Tuning a nanobody against a Flavobacteriaceae toxin

The target is a toxin from Flavobacteriaceae: MSKYVLAQEAENDIEEIFEFGEYKFGKAQAISYLIQMEEYFVLLAENPGIGKKRNEIKEGLFSLPYVSHIIFYRILENHIRIVRVLYGGRDLVRFLK

The starting nanobody, numbered sequentially along its chain: QLQLVESGGGLVQAGGSLRLSCTASGSAQIMGWFRQGPGKEREFVASIRRLGGLTYYADSVKGRFTISRDNAKNTLYLQMNSLKSEDTAVYYCAASLLLGRDNDFDHWGKGTRVTVSS

This is the structural model for those sequences.
């Protein structure tokens, strides 16, 4: 398994992360953060079992921390689906229900 | 299934400009333009990522072509300036939905013809 897709909500999450990073740290830093995050998505697609099971939130959900964010994903037959990328200081139950 | 529909092709004089559009039926992280000239293999022209708006261009079009996208409308654009006869081709909109270490374009439009007369 070596492919991933982004859910629409995950795309929206990452856009918010990029916009905040661009505003606070500048475009170069925001792009660097995004590139590194995409490398984590590739790693996760190649090694889907490295995340933590989160069935207490939703059946079949997994998570992997990335810097100050948490990547949430599902493992499908031929790829993984990145479902959310949330800041780790948020109430995760509220945003994932 | 993601559908891609190109428009904006036509006949234009050398040195002129033309803007291509591609409407997608849904979102894709990577979209791009390819072209195939008479008797030639299909070649990459430009691509753009949804996230961060990062762009890549073939050397042959750098400085003359500008790729952009309107994510709210799922529409891809190619602004072609300073057109040359060698830009004559069928231009294809393409998208990559499955991402990974190598991102192959897996969805294609039917193409729109651009003819640059001297």
């Amino acid at each position: 398994m070596s492919k991933y897709v982004l859910a629409q909500e995950a795309e929206n999450d990452i856009e918010e992360i990029f916009e905040f990073g661009e505003y606070k740290f500048g475009k170069a830093q925001a792009i660097s953060y995004l590139i590194q995050m995409e490398e984590y998505f590739v790693l996760l697609a190649e090694n889907p079992g490295i995340g933590k099971k989160r069935n207490e939130i939703k059946e079949g959900l997994f998570s992997l921390p990335y810097v100050s964010h948490i990547i949430f994903y599902r493992i499908l037959e031929n790829h993984i689906r990145i479902v959310r990328v949330l800041y780790g200081g948020r109430d995760l139950v509220r945003f994932l229900k | 299934q993601l559908q891609l529909v190109e428009s904006g092709g036509g006949l234009v004089q050398a040195g002129g400009s033309l803007r291509l559009s591609c409407t997608a039926s849904g979102s894709a992280q990577i979209m791009g333009w390819f072209r195939q000239g008479p008797g030639k293999e299909r070649e990459f022209v430009a691509s753009i990522r949804r996230l961060g708006g990062l762009t890549y261009y073939a050397d042959s079009v750098k400085g003359r072509f500008t790729i952009s996208r309107d994510n709210a409308k799922n529409t891809l654009y190619l602004q072609m300036n300073s057109l040359k006869s060698e830009d004559t081709a069928v231009y294809y909109c393409a998208a990559s939905l499955l991402l990974g270490r190598d991102n192959d374009f897996d969805h294609w439009g039917k193409g729109t013809r651009v003819t640059v007369s001297s």

All structures and binding changes here are a computer model's predictions, not measurements.

Problem: What do the nanobody swaps L97I and L99D do?

Solution: Predicted affinity is far lower. In the parent sequence, Leu99 lies against the target's strand residue Tyr4, and their backbones share a hydrogen bond. The variant has no reliable pose. A charge may be unwelcome at this packing site, though Ile97 could also contribute.

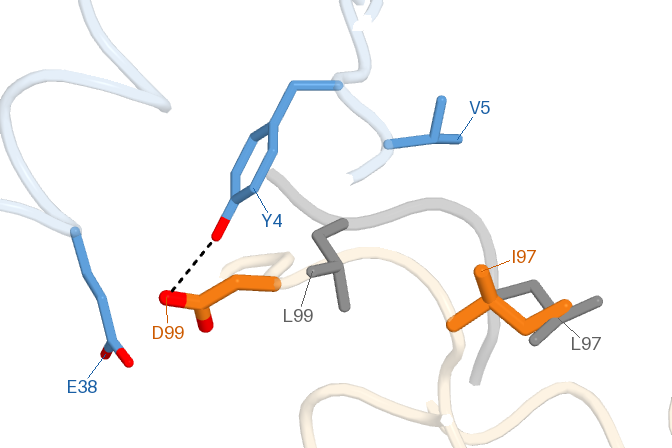
L99D and L97I near target Tyr4 and Val5, with old side chains gray, new ones orange and target residues blue. These views use one predicted model apiece and draw its polar contacts as dashes; some don't hold up in repeat predictions, and the text doesn't count them.

Problem: How do G52L, L99A and D102E fare together?

Solution: The variant ranks lower. Ala99 and Glu102 preserve the backbone bonds to target Tyr4 and Lys3, and Leu52 meets target Leu34. Despite added packing elsewhere, Ser27 loses its hydrogen bond to target Glu11 and Arg50 its salt bridge to target Glu15, which may outweigh the gains.

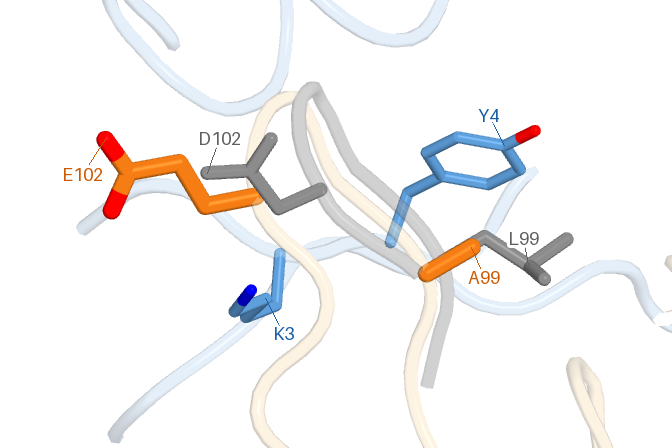
L99A and D102E beside target Lys3 and Tyr4.

Problem: What happens with S27Q, L54V and L98Y?

Solution: This is a poorer predicted binder. In the parent sequence, Ser27 bonds to target Glu11, Leu54 touches target Ile31, and Leu98 rests on target Lys3 and His79. The new pose is too uncertain to show which change matters.

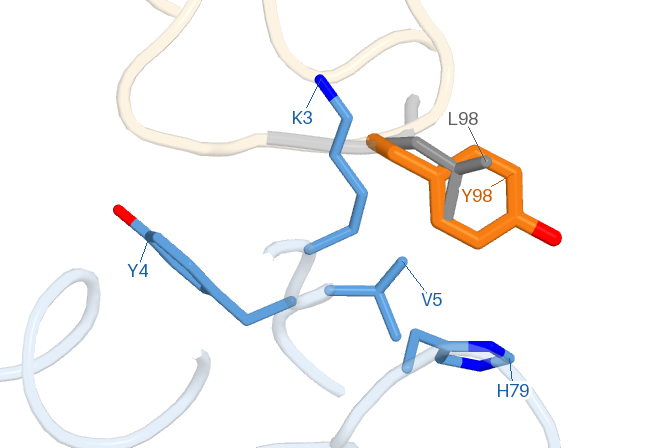
L98Y near target Lys3, Val5 and His79.

Problem: What about Q29K, R49K and R101M?

Solution: The variant ranks far lower and cannot be placed confidently. Arg101 normally lies on target Val42 and pairs with target Glu46. Methionine cannot make that salt bridge, a plausible cost, although the other swaps may share the blame.

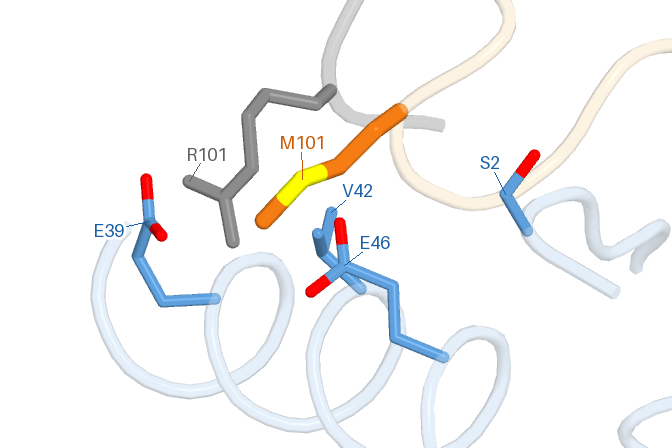
R101M laid onto the parent's pose, near target Val42 and Glu46.

Problem: How does the nanobody respond to R50K and L51Y?

Solution: Predicted affinity is higher, and this becomes the parent sequence. Lys50 keeps the salt bridge to target Glu11 but not Glu15. Tyr51 retains leucine's contacts with target Ile14 and Leu34 and trades target Glu15 for Phe18. Its ring may suit this hydrophobic helical surface, offsetting Leu54's lost contact with target Ile31.

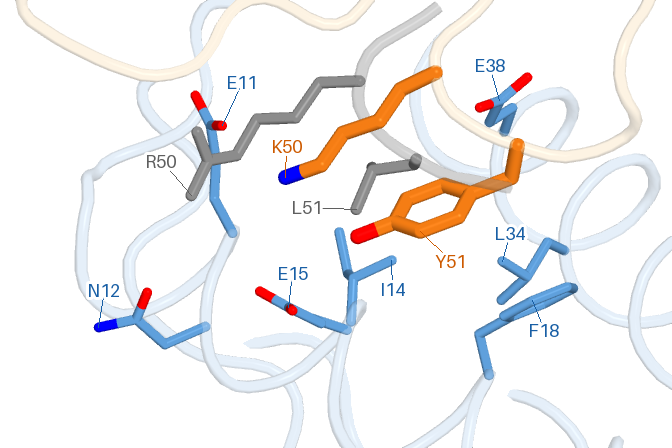
L51Y and R50K among target Glu11, Ile14, Phe18 and Leu34.

Problem: What follows from Y51H, L97N and R101L?

Solution: The result is a much poorer predicted binder, with no dependable pose. Histidine offers the hydrophobic patch a smaller, more polar ring, and Leu101 cannot pair with target Glu46. Either could matter, as could replacing the marginally engaged Leu97.

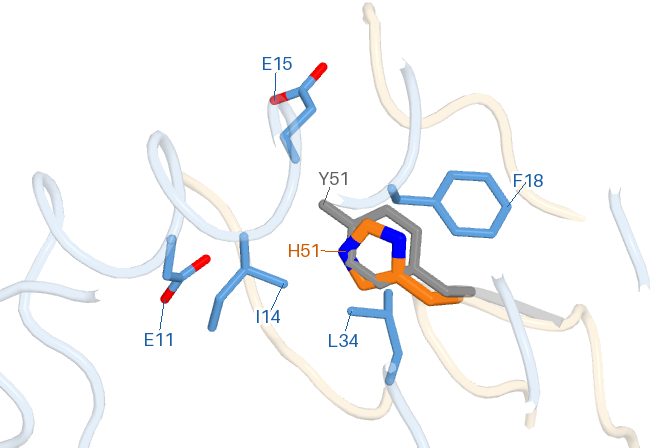
Y51H laid onto the parent's pose, near target Ile14, Phe18 and Leu34.

Problem: Where do R49K, G52M and G53L leave the design?

Solution: It ranks higher, and all three swaps carry forward. Lys49 preserves the salt bridge to target Glu38. Met52 lies against target Glu15 and Phe18, plausibly supplying packing that glycine cannot, while Leu53 makes no lasting contact.

Other contacts shift too. Gln29 hydrogen-bonds to the backbone of target Leu6, Lys50 bonds to target Gln8, and Tyr51 leaves target Phe18. Ser27 releases target Glu11. No single swap can take the credit.

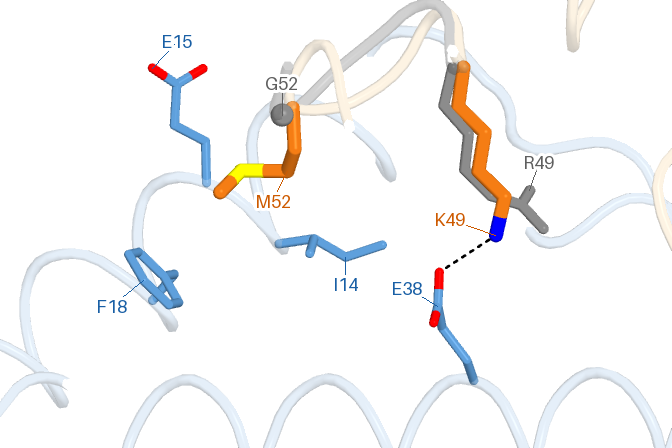
G52M and R49K near target Glu15, Phe18 and Glu38, with the old binder laid onto the new pose.

Problem: What is the effect of Y51D and L97R?

Solution: Predicted affinity is much lower. In the parent sequence, Tyr51 now sits against target Leu6, Glu11 and Glu38, hydrogen-bonding to the last. Asp51 puts a negative charge near that same glutamate, so repulsion is a likely cause. Position 97 still only grazes target Val5.

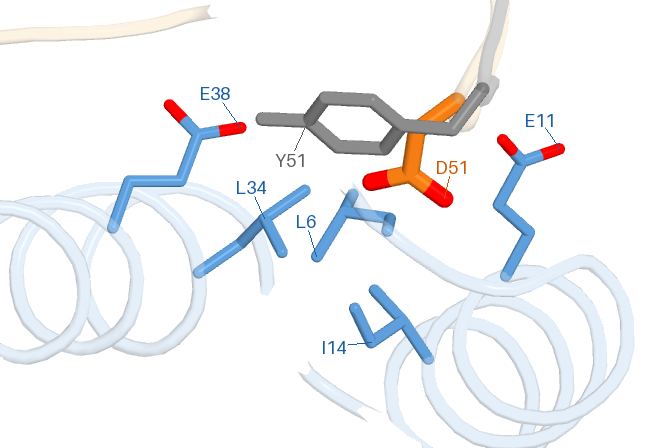
Y51D near target Leu6, Ile14 and Glu38.

Problem: What if K50R and Y51L restore two starting residues?

Solution: The ranking is about the same, and the parent sequence stays. Arg50 keeps the salt bridge to target Glu11, and Leu51 fits against target Leu6, Glu11 and Ile14. The hydrogen bonds to target Gln8 and Glu38 disappear, suggesting that neither is essential.

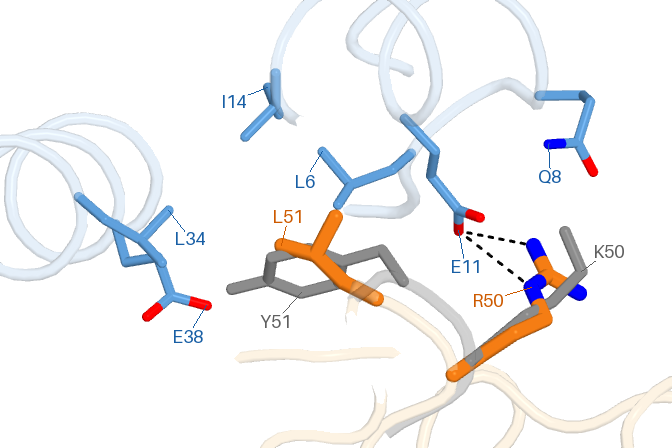
Y51L and K50R near target Leu6, Gln8, Glu11 and Ile14.

Problem: How do M52L, L98S and L99S compare?

Solution: They make a far poorer predicted binder. Leu52 contacts target Leu34 in place of Glu15 and Phe18, and Ser98 no longer reaches target His79. Ser99 keeps its contacts with target Tyr4. Tyr51 finds new partners, but Gln29 and Lys50 lose hydrogen bonds. Reduced hydrophobic coverage from the small serines may contribute.

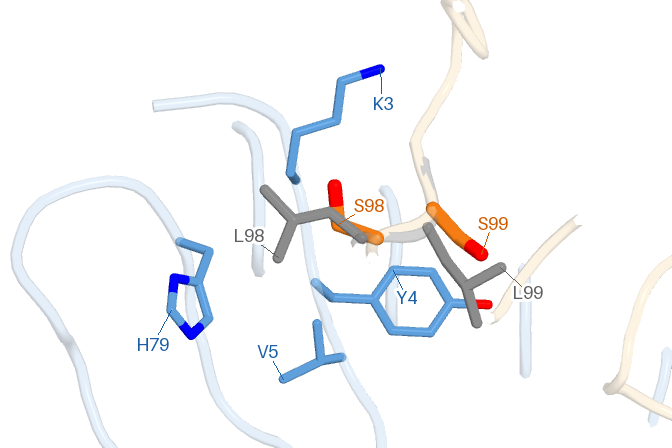
L98S and L99S beside target Lys3, Tyr4 and His79.

Problem: What comes of pairing M52H with D104Y?

Solution: The variant ranks far lower. His52 still touches target Phe18 and hydrogen-bonds to target Glu15, while position 104 remains peripheral. Those contacts do not explain the drop. Elsewhere, Lys50 and Asp102 lose their bonds to target Gln8 and Lys3, perhaps reflecting a disturbed fit.

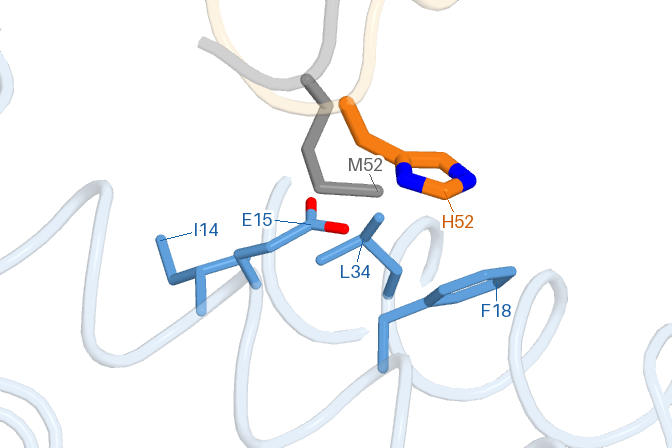
M52H among target Glu15, Phe18 and Leu34.

Problem: What do Q29F, L99W and G100Q change?

Solution: Predicted affinity is far lower, and the pose is unresolved. All three positions face the target's first strand, where Gln29 and Leu99 make hydrogen bonds to the backbone. Phenylalanine lacks glutamine's bonding amide, and the added bulk may crowd this pairing.

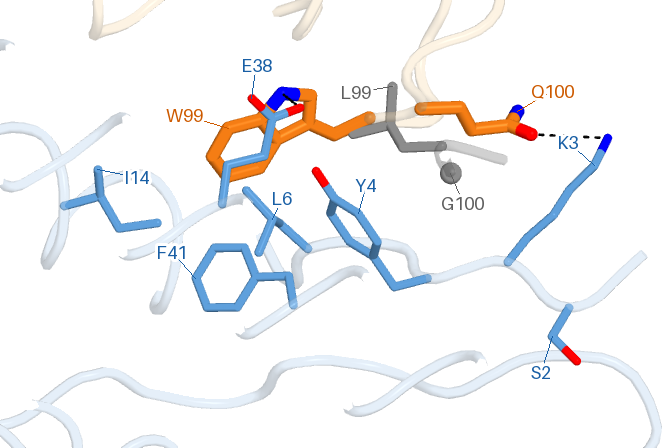
L99W and G100Q near target Lys3, Tyr4 and Leu6.

Problem: How does a variant with K50N and L98T perform?

Solution: It ranks lower. Asn50 replaces the salt bridge to target Glu11 with a hydrogen bond and loses target Gln8. Thr98 keeps target Lys3 but exchanges His79 for Val5. Both the missing charge and the shorter reach could matter.

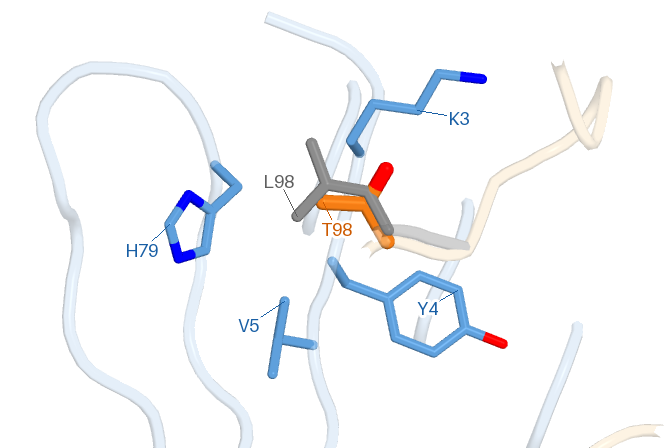
L98T beside target Lys3, Val5 and His79.

Problem: What results from Y51F, D102Q and D104Q?

Solution: This is a much poorer predicted binder. Phe51 still packs but cannot hydrogen-bond to target Glu38, and Lys50 releases target Gln8. The earlier Leu51 variant tolerates both losses, so suspicion also falls on removing two negative charges near target Lys3, even though Gln102 keeps its backbone bond.

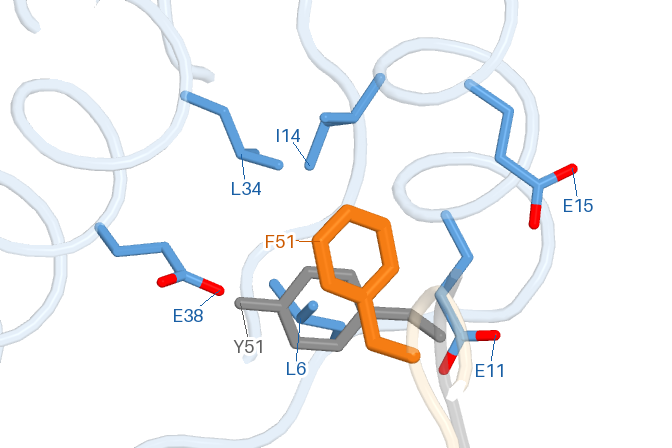
Y51F among target Leu6, Ile14, Leu34 and Glu38.

Problem: Where does the combination K49R, Y51L and D104Y land?

Solution: Predicted affinity is essentially unchanged, so the parent sequence remains. Arg49 pairs with target Glu38 as lysine does, and Leu51 again trades that glutamate for target Ile14. Tyr104 only brushes target Lys3. Its tolerance here points toward His52 as the trouble in the M52H, D104Y variant.

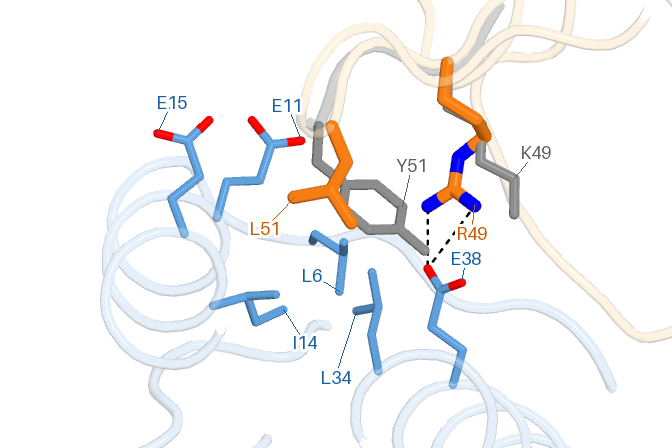
Y51L and K49R near target Leu6, Ile14 and Glu38.

Problem: What about K49N, Y51V and G100H?

Solution: The variant ranks much lower, with no trustworthy pose. Asn49 cannot form the salt bridge to target Glu38, valine has less reach than tyrosine, and His100 adds bulk near the target's strand. Any of these could be responsible.

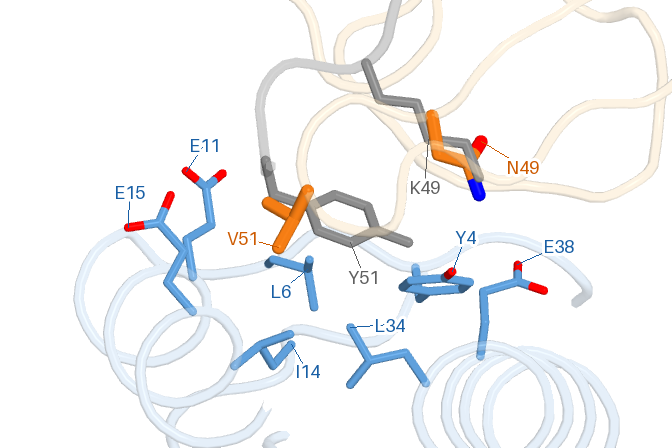
Y51V and K49N near target Leu6, Glu11 and Glu38.

Problem: How does K49N fare alongside L98Y and L99D?

Solution: Predicted affinity is far lower, and placement is again uncertain. The swaps remove the positive charge facing target Glu38 and replace both leucines along the target's strand. Each also appears in an earlier lower-ranking variant, but never alone.

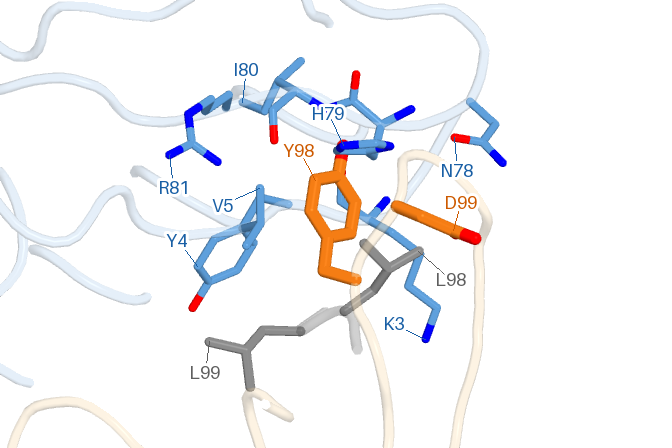
L98Y and L99D laid onto the parent's pose, near target Lys3, Tyr4 and His79.

Problem: What do the neighboring swaps D102E and N103D do?

Solution: They give a better predicted binder, which becomes the parent sequence. Glu102 keeps the backbone hydrogen bond to target Lys3, and position 103 has no stable target contact before or after. The contacts leave the gain unexplained, though extra negative charge near that lysine might help.

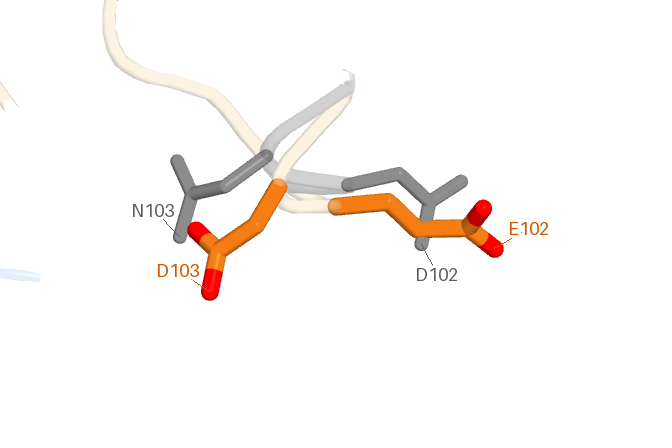
D102E and N103D, with no target residue close enough to be drawn.

Problem: What happens with Y51H and L98Y?

Solution: The variant ranks lower. His51 keeps the hydrogen bond to target Glu38 but no longer packs against it. Tyr98 retains target Lys3 and His79 and adds Val5, while Leu99 gains target Leu6. These contacts offer no clear explanation, and the added ones do not bring a higher predicted affinity.

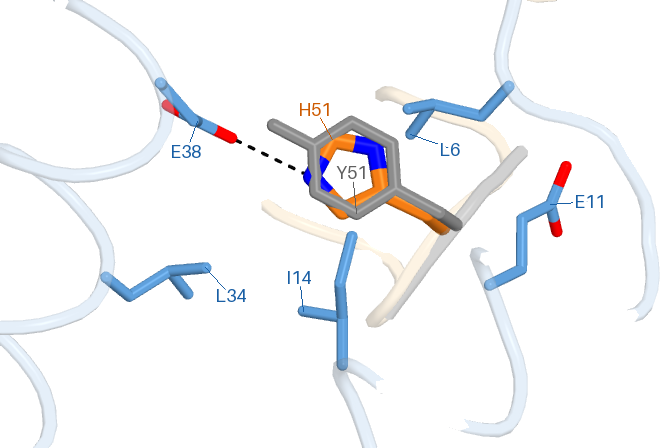
Y51H near target Leu6, Glu11 and Glu38.

The best design overall carries R49K, R50K, L51Y, G52M, G53L, D102E and N103D. It ranks far higher than the start and has a confidently predicted interface.

Its sequence: QLQLVESGGGLVQAGGSLRLSCTASGSAQIMGWFRQGPGKEREFVASIKKYMLLTYYADSVKGRFTISRDNAKNTLYLQMNSLKSEDTAVYYCAASLLLGREDDFDHWGKGTRVTVSS

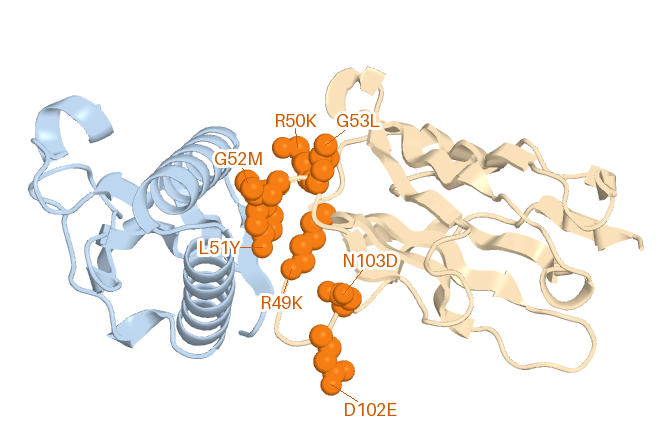
The final complex, with the target pale blue, the binder pale orange and side chains that differ from the start as orange spheres.

Against this target's helices, the predictions favor positive charges beside hydrophobic packing. Lysine or arginine serves at binder positions 49 and 50, facing target Glu38 and Glu11, while Arg101 pairs with target Glu46. Position 51 suits tyrosine or leucine, and Met52 covers target Ile14, Glu15 and Phe18.

Along the target's first strand, they favor keeping Gln29 bonded to the backbone of target Leu6, Leu98 against target Lys3 and His79, and Leu99 paired with target Tyr4. The best design is acidic at positions 102 to 104, with Asp104 forming a salt bridge to target Lys3.

The predictions argue against neutralizing binder positions 49, 50 or 101, putting aspartate at 51 or 99, using histidine at 51 or 52, shrinking Leu98, or adding bulk at 98 to 100. Because every variant combines swaps, these preferences are inferences from patterns across variants.